Biochemist: The target is a type II toxin-antitoxin system MqsR family toxin from Spirochaetota: MNNIIAAQLFIQRLKPLLEQNKVVFDPRNQKTMRFLLEEDMDESDVFEYLRKLDSSNYYDGPKADRNGEAGDIMMFLYPYEKTRIYIKLKIWTDKNGDFGAVISFHEEGDYD

The starting antibody Fv is: VH: QVQLQESGPGLVKPSQTLSLTCSFSGFSLSTADVIVGWIRQPSGKGLEWLAYIYSGGLPFYNPSLKSRLTISKDTSKNQVSLKITSVTAADTAVYFCARLRLGKTDYWGQGTLVTVSS VL: DIQMTQSTSSLSASVGDRVTITCRASQRGEISVAWYQQKPGKAVKLLIYYTDILQSGVPSRFSGSGSGTDYTLTISSLQQEDFATYFCQQVDFISFTFGQGTKLEIK

A model of the two together, with the target as the first chain:
């Protein structure tokens, strides 16, 4: 599969979920929550970055969840000040519908 | 100014359905990544999470109780409700509702006692 | 399903003591641990989240630490108002399990 096409399809699935408040944060990633605190960001700031993603930001994926959970994972790098933000996202479908999660949102080079 | 308040029946007979309502103010379920949920505490025991629901409608249930639980929200009324079917004496507890946001459960209600007794 | 164990159910201490309360996760992994204070007749109060981040408004004598399976809440100099029950909680995307609680009593 062309990874650029995979990233485009992932982003096309993501954007409606953002509009429907169906993208949540994974509370397990302490690096993400510390980064948000340090940069004085809240959920709306993060979601604005997600709305700006395109396939040029593609870094890695698609991948399965490393914990054996359902869903498709995609990773992006987005320019931010003198560095880039590492963005790891998950989309899944279950009996409740389609949902997304922000797994990682922090400075690159500190991957989980 | 975030506040949550539980309301419940006080006394429920075994085998009936327990219904609880959480009414809250100072925030809305129209905000992304806001979660409201239920935790209970039997007398002299620890805290047990029951169910959480995200602002977008995604519910999560404690697997040990999942078959008996239903959580729902009413965004316009700022309410989250929990039903527990087929109650027994083991369901006697203080029931709390709480808000979880950005991975932290930062506001709790005062709790409401529910007793299951004949 | 991750279980959180607080092996000490009750702990006696004096005002001014350094107190450490422990919590053990049943699995190593990516977990976020929170600590709560419960007093009779009061709402449950968040103290620490993400293992070591102090909640706004909580006195600096409270701190959290830990990794892997072992997590602690420390009160560096116990005050009269700190006598309460303390709970740890594992928080992940789909599970929100609490420890059994540790009651801190005045000696």
């Amino acid at each position: 599969m062309n990874n650029i096409i995979a990233a485009q399809l992932f982003i096309q699935r993501l954007k409606p979920l953002l509009e429907q408040n169906k993208v949540v944060f994974d509370p397990r990633n302490q690096k993400t929550m510390r980064f948000l605190l340090e940069e004085d960001m809240d959920e709306s700031d993060v979601f604005e970055y997600l709305r700006k993603l395109d396939s040029s930001n593609y870094y890695d994926g698609p991948k399965a969840d490393r914990n054996g959970e359902a869903g498709d994972i995609m990773m992006f790098l987005y320019p931010y000040e003198k560095t880039r933000i590492y963005i790891k996202l998950k989309i899944w479908t279950d009996k409740n519908g389609d949902f997304g999660a922000v797994i990682s949102f922090h400075e690159e080079g500190d991957y989980d | 100014q975030v506040q949550l308040q539980e309301s419940g029946p006080g006394l429920v007979k075994p085998s009936q359905t327990l219904s609880l309502t959480c009414s809250f103010s100072g925030f809305s379920l129209s905000t992304a990544d806001v979660i409201v949920g239920w935790i209970r505490q039997p007398s002299g025991k620890g805290l047990e999470w029951l169910a959480y629901i995200y602002s977008g409608g995604l519910p999560f249930y404690n697997p040990s109780l999942k078959s008996r639980l239903t959580i729902s929200k009413d965004t316009s009324k700022n309410q989250v409700s929990l039903k527990i079917t087929s109650v027994t004496a083991a369901d006697t507890a203080v029931y709390f509702c709480a808000r979880l946001r950005l991975g932290k459960t930062d506001y709790w209600g005062q709790g409401t006692l529910v007793t299951v007794s004949s | 399903d991750i279980q959180m164990t607080q092996s000490t159910s009750s702990l006696s201490a004096s005002v001014g003591d350094r107190v450490t309360i422990t919590c053990r996760a049943s699995q190593r992994g990516e977990i976020s641990v929170a600590w709560y204070q419960q007093k009779p007749g009061k709402a449950v109060k968040l103290l620490i989240y993400y293992t070591d981040i102090l909640q706004s408004g909580v006195p600096s004598r409270f701190s959290g630490s830990g990794s892997g399976t072992d997590y602690t809440l420390t009160i560096s100099s116990l005050q009269q108002e700190d006598f309460a029950t303390y709970f740890c909680q594992q928080v992940d995307f789909i599970s929100f399990t609490f420890g059994q609680g540790t009651k801190l009593e005045i000696k």

Structural biologist: Every gain, loss or tie discussed here is a computational estimate, and the structures too are computed rather than measured.

Biochemist: Numbering each chain sequentially, with H: for heavy, L: for light and no prefix for the target, the first mutant combines H:V36E and H:L102I. What happens?

Structural biologist: H:Val36 has no consistent target contact, while H:Leu102 in CDR-H3 rests against Phe25 and Glu43. The mutant underperforms the starting design in silico and yields no reliable bound arrangement. A charge at H:36 may disturb the antibody's own packing, but neither replacement is tested alone.

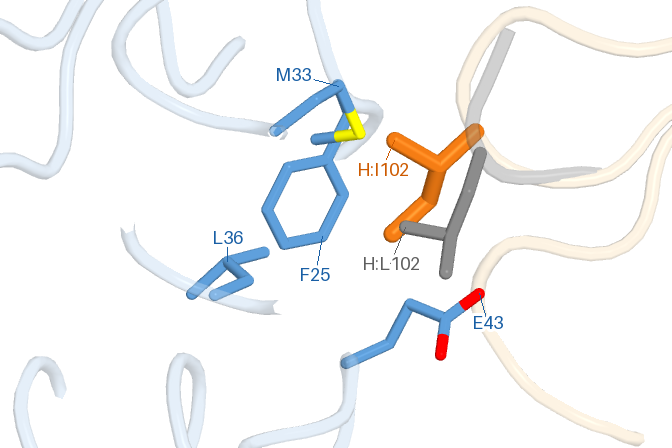
H:L102I is shown with the old side chain in gray, the new in orange, and target residues Phe25, Met33, Leu36 and Glu43 in blue. Throughout, dashed lines are the polar contacts of just the one model drawn; the text goes by what most predictions agree on, which may be fewer bonds.

Biochemist: What about H:L58T in CDR-H2?

Structural biologist: H:Leu58 lies against Asn96 and Phe99. Predicted binding is sharply reduced, and the antibody cannot be placed with confidence. Threonine is shorter and more polar, so it probably covers the Phe99 ring poorly.

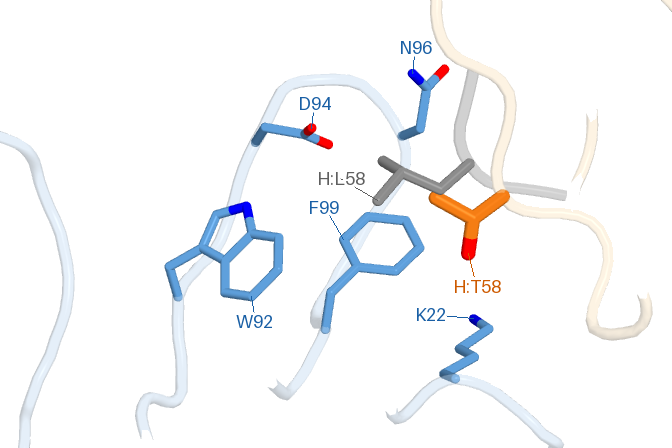
H:L58T is shown with the target's Trp92, Asn96 and Phe99.

Biochemist: And L:D92S with L:F93Y, in CDR-L3?

Structural biologist: L:Asp92 touches Arg28, and L:Phe93 meets Val24, Asp26 and Trp92. This pair comes out ahead in the prediction and becomes the best design so far. Both positions keep those contacts, while L:Tyr93 also reaches Ala101 and hydrogen bonds to Glu69 and Lys90. Its hydroxyl plausibly helps by engaging polar groups beside the ring, though the serine may contribute.

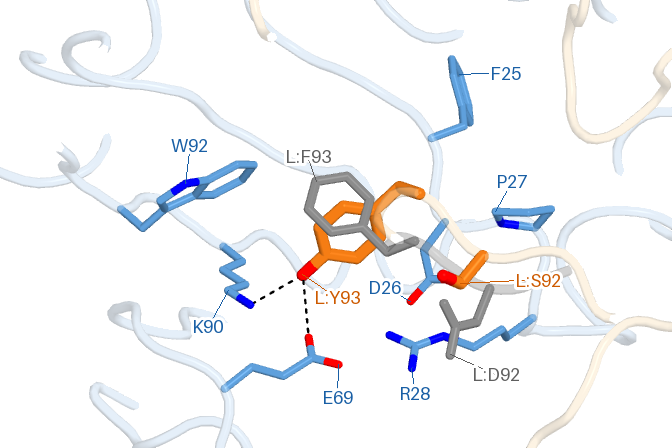
L:F93Y and L:D92S appear among the target's Asp26, Arg28, Glu69, Lys90 and Trp92.

Biochemist: From there, what do H:P59S and L:Y93Q do?

Structural biologist: H:Pro59 contacts Asn96, and L:Tyr93 holds the network just described. Predicted binding is reduced. The serine makes no lasting contact, and the glutamine trades the tyrosine's partners for hydrogen bonds from its backbone to Arg28. Losing the ring is a likely cost, though not separable from losing the proline.

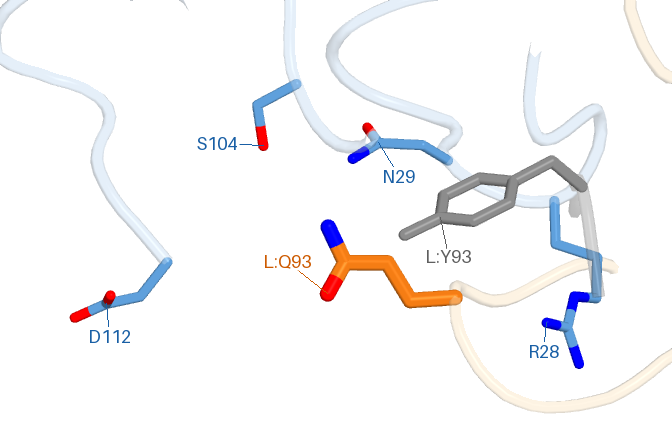
L:Y93Q is shown near the target's Arg28 and Asn29, with the previous binder superimposed on the new pose.

Biochemist: How does H:D33E fare?

Structural biologist: H:Asp33 in CDR-H1 touches Phe25 and Glu43 and hydrogen bonds to the Phe25 backbone. The mutant comes out behind in the prediction. Glutamate adds contacts with Val24 and Phe47 but loses that hydrogen bond, suggesting that the shorter acid has the reach this target strand requires.

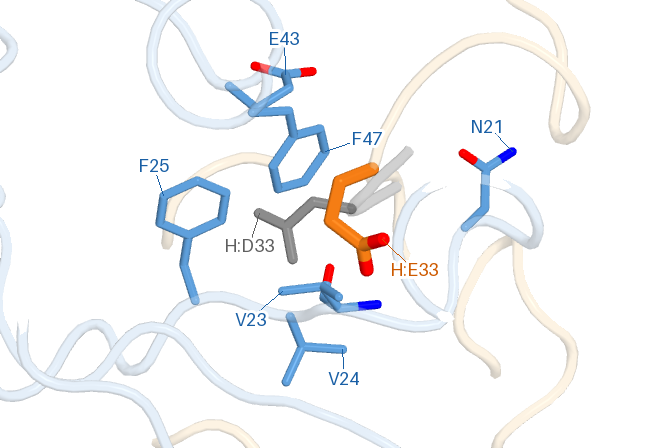
H:D33E is drawn beside the target's Val24, Phe25, Glu43 and Phe47.

Biochemist: What about H:L102I together with H:G103L?

Structural biologist: H:Leu102 leans on Phe25, and H:Gly103 grazes Pro27. The pair underperforms in silico. The isoleucine meets Phe25 and Pro27, while the new leucine contacts Phe25, Met33, Leu36 and Glu43, its backbone hydrogen bonding to Glu43. However, H:Asp33 no longer nestles against Phe25, so the added bulk may displace a useful neighbor.

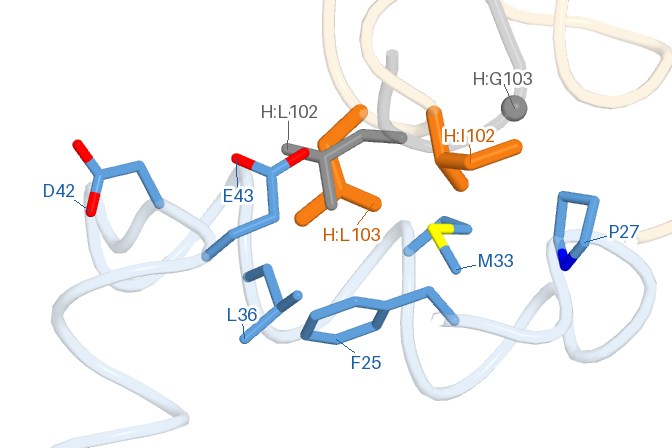
H:L102I and H:G103L appear with the target's Phe25, Pro27, Met33, Leu36 and Glu43.

Biochemist: And H:P59E with L:I53F?

Structural biologist: The proline touches Asn96, and L:Ile53 in CDR-L2 touches Leu37. Predicted binding is improved, and both replacements carry forward. L:Phe53 spreads across Gln30, Met33, Arg34 and Leu37, whereas H:Glu59 only skims Asn96. Broader coverage of that target helix is a plausible reason, though the pair is only assessed together.

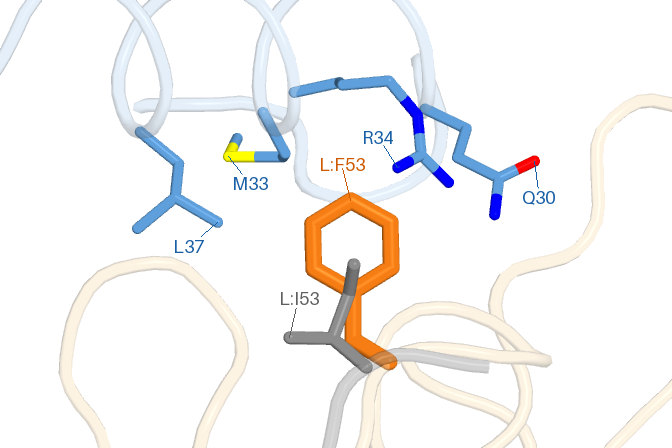
L:I53F is shown against the target's Gln30, Met33, Arg34 and Leu37.

Biochemist: What does H:I35G do?

Structural biologist: H:Ile35 in CDR-H1 makes no regular contact with the target. The mutant outperforms the best design so far in silico and takes its place. Glycine makes none either, so contacts do not explain the gain.

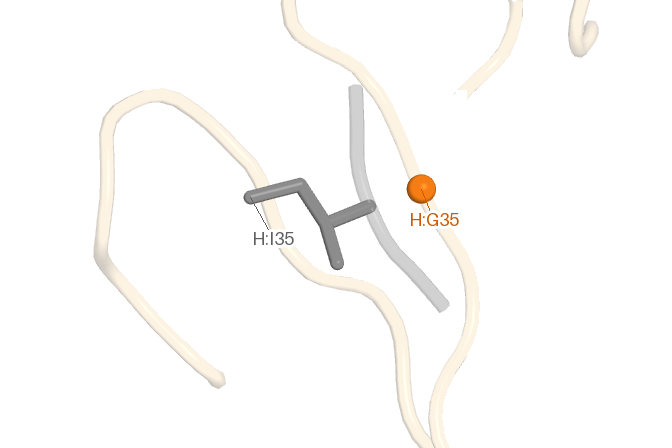
H:I35G is shown with no target residue near enough to draw.

Biochemist: How about H:S55D plus L:S92T?

Structural biologist: H:Ser55 brushes Asn21, and L:Ser92 sits against Arg28. This mutant comes out far behind in the prediction. The aspartate hydrogen bonds to Asn21 and the threonine retains Arg28, but H:Asp33 now lies near the similarly charged Glu43. Repulsion may contribute, though the contacts hardly account for so large a drop.

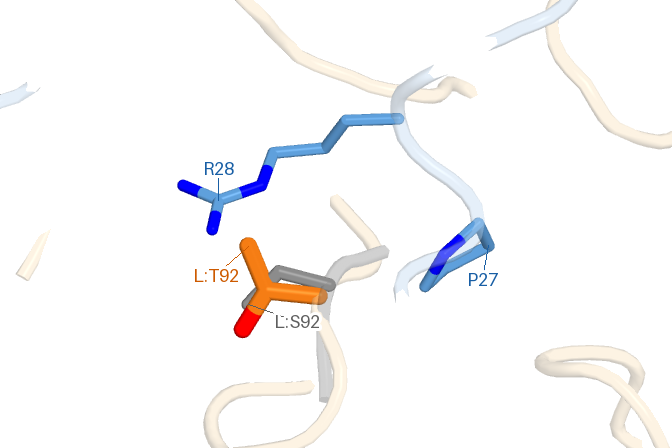
L:S92T appears beside the target's Pro27 and Arg28.

Biochemist: What happens with H:A32N and L:Y93H?

Structural biologist: H:Ala32 fits against Asn21 and Phe47, while L:Tyr93 has its ring contacts and its bonds to Glu69 and Lys90. Predicted binding is reduced. The asparagine adds hydrogen bonds to Asn21 and nearby target backbone. The histidine bonds to Asp26 but gives up Ala101, Glu69 and Lys90, a loss that may outweigh those additions.

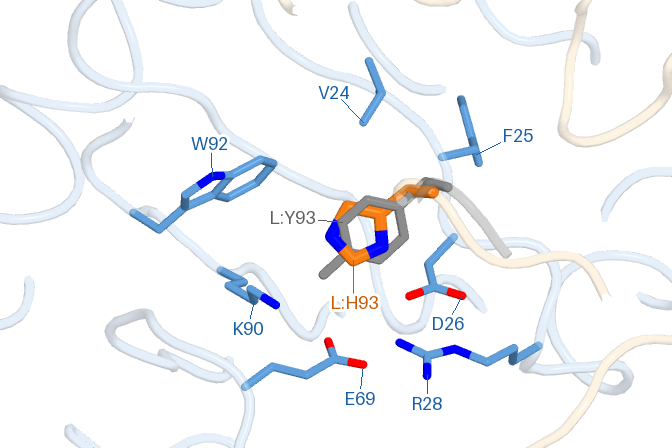
L:Y93H is drawn among the target's Val24, Asp26, Glu69, Lys90 and Trp92.

Biochemist: And H:T31L with L:D52F?

Structural biologist: H:Thr31 just reaches Asn21, and L:Asp52 forms a salt bridge with Arg34. In silico, the mutant underperforms. The leucine remains peripheral, while the phenylalanine lies against Gln30 and Arg34, and the L:Tyr50 backbone loses its hydrogen bond to Gln30. Nonpolar contact is probably a poor substitute for the charge pair.

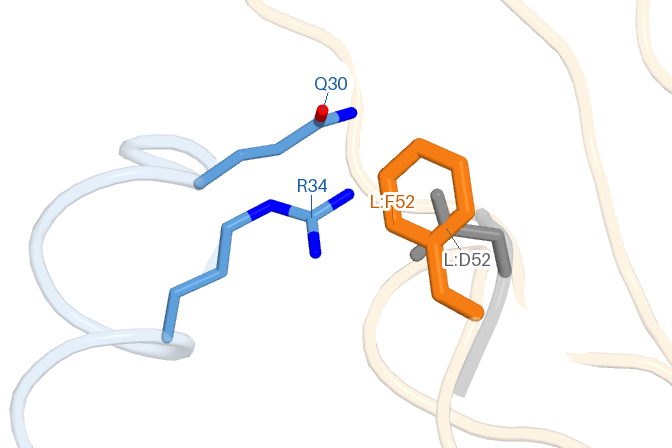
L:D52F is shown with the target's Gln30 and Arg34.

Biochemist: What about H:G57H and H:E59S?

Structural biologist: Both original residues lightly contact Asn96, and the glycine also grazes Phe99. Predicted binding is essentially unchanged, so neither replacement is kept. The histidine stays just as marginal and the serine has no stable contact, suggesting that these side chains matter little in this design.

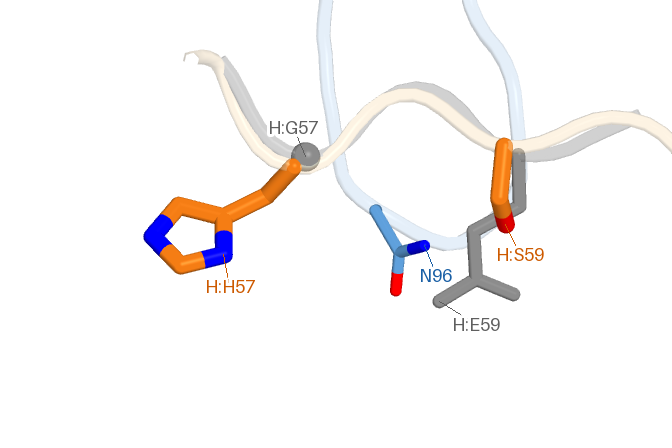
H:G57H and H:E59S appear near the target's Asn96.

Biochemist: How does H:L102G fare on its own?

Structural biologist: The leucine rests on Phe25. The mutant comes out about level in the prediction, and leucine stays. Glycine only skims Pro27 and Glu43, so the Phe25 contact seems dispensable. H:Asp33 again approaches Glu43, which suggests that this proximity alone does not cause large losses.

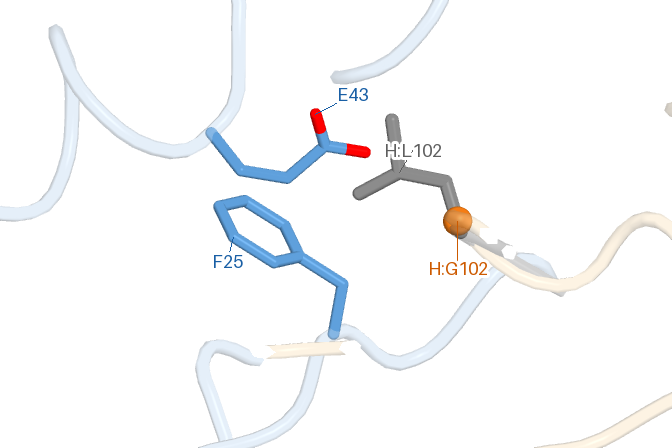
H:L102G is drawn with the target's Phe25 and Glu43.

Biochemist: And H:G56R in CDR-H2?

Structural biologist: H:Gly56 shares a main-chain hydrogen bond with Asn21. The mutant underperforms by a wide margin in silico. Arginine touches Asn21 and Lys22 and bonds to the Gln20 backbone, but the original bond disappears, as does one from the H:Ser30 backbone to Asn21. Glycine probably allows a close approach that arginine cannot.

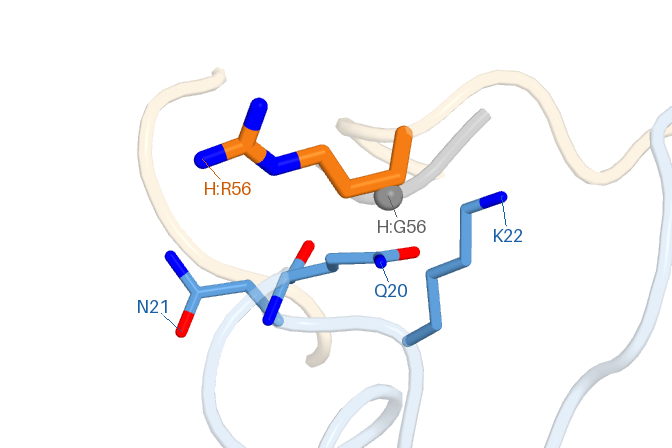
H:G56R is shown beside the target's Gln20, Asn21 and Lys22.

Biochemist: What does H:F60V do?

Structural biologist: H:Phe60 has no persistent target contact. Predicted binding is improved, making this the best design so far. Valine has none either, but H:Glu59 gains a salt bridge to Lys95, and both it and the H:Gly57 backbone hydrogen bond to Asn96. The smaller residue may let CDR-H2 settle against that target loop.

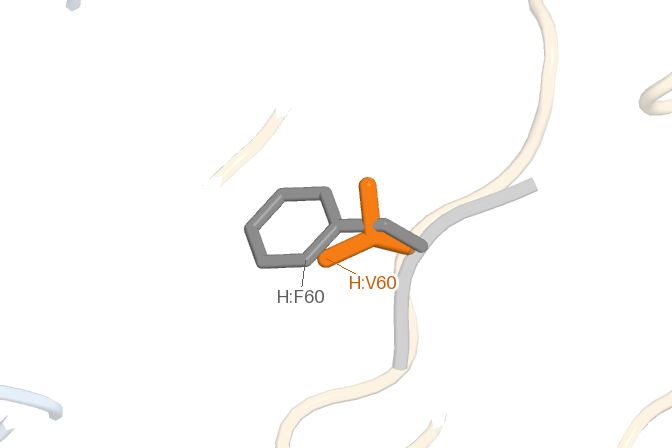
H:F60V appears with no target residue within drawing range.

Biochemist: And H:Y61E with H:L102R?

Structural biologist: H:Tyr61 brushes Lys95, and H:Leu102 contacts Phe25. The pair roughly ties in silico and is not retained. The glutamate forms a salt bridge with Lys95, and the arginine with Asp42 and Glu43. The cost of taking these charges out of water may offset their pairing.

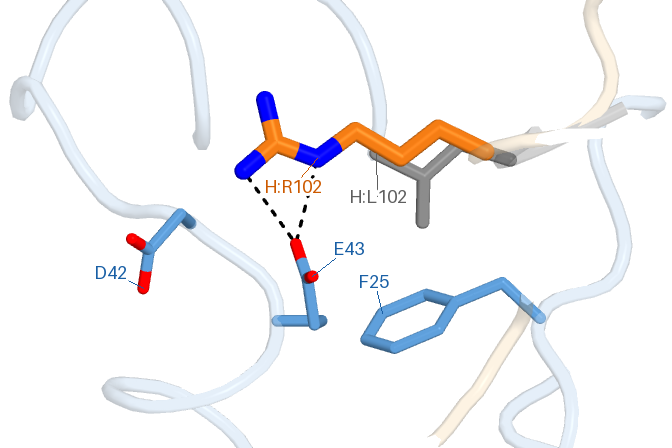
H:L102R is shown with the target's Phe25, Asp42 and Glu43.

Biochemist: Which design is best overall?

Structural biologist: The one carrying H:I35G, H:P59E, H:F60V, L:I53F, L:D92S and L:F93Y. It comes out far ahead of the start in the prediction, with a confidently modelled interface. Its sequence is: VH: QVQLQESGPGLVKPSQTLSLTCSFSGFSLSTADVGVGWIRQPSGKGLEWLAYIYSGGLEVYNPSLKSRLTISKDTSKNQVSLKITSVTAADTAVYFCARLRLGKTDYWGQGTLVTVSS VL: DIQMTQSTSSLSASVGDRVTITCRASQRGEISVAWYQQKPGKAVKLLIYYTDFLQSGVPSRFSGSGSGTDYTLTISSLQQEDFATYFCQQVSYISFTFGQGTKLEIK

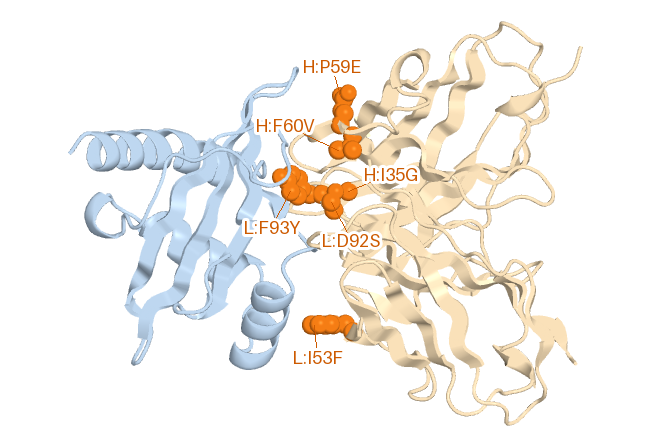
The whole final complex shows the target in pale blue, the binder in pale orange, and side chains differing from the start as orange spheres.

Biochemist: So what does this target want from a binder?

Structural biologist: On the light chain, the predictions favor tyrosine at L:93, with its ring against Val24 and Trp92 and hydrogen bonds to Glu69 and Lys90, alongside serine at L:92. They also favor an aromatic at L:53 over the helix bearing Met33 and Leu37, and an acid at L:52 facing Arg34. All these preferences come from paired replacements.

On the heavy chain, single replacements support a short acid at H:33 for the Phe25 backbone, glycine at H:56 beside Asn21, and a hydrophobic leucine at H:58 against Phe99. Smaller residues are favored at H:35 and H:60, the latter apparently helping H:Glu59 reach Lys95, while H:102 seems fairly tolerant.

The predictions argue against crowding H:56, lengthening H:33, making H:58 small and polar, or replacing L:Tyr93. Extra contacts and salt bridges do not by themselves improve predicted binding, especially when existing backbone hydrogen bonds are lost in exchange.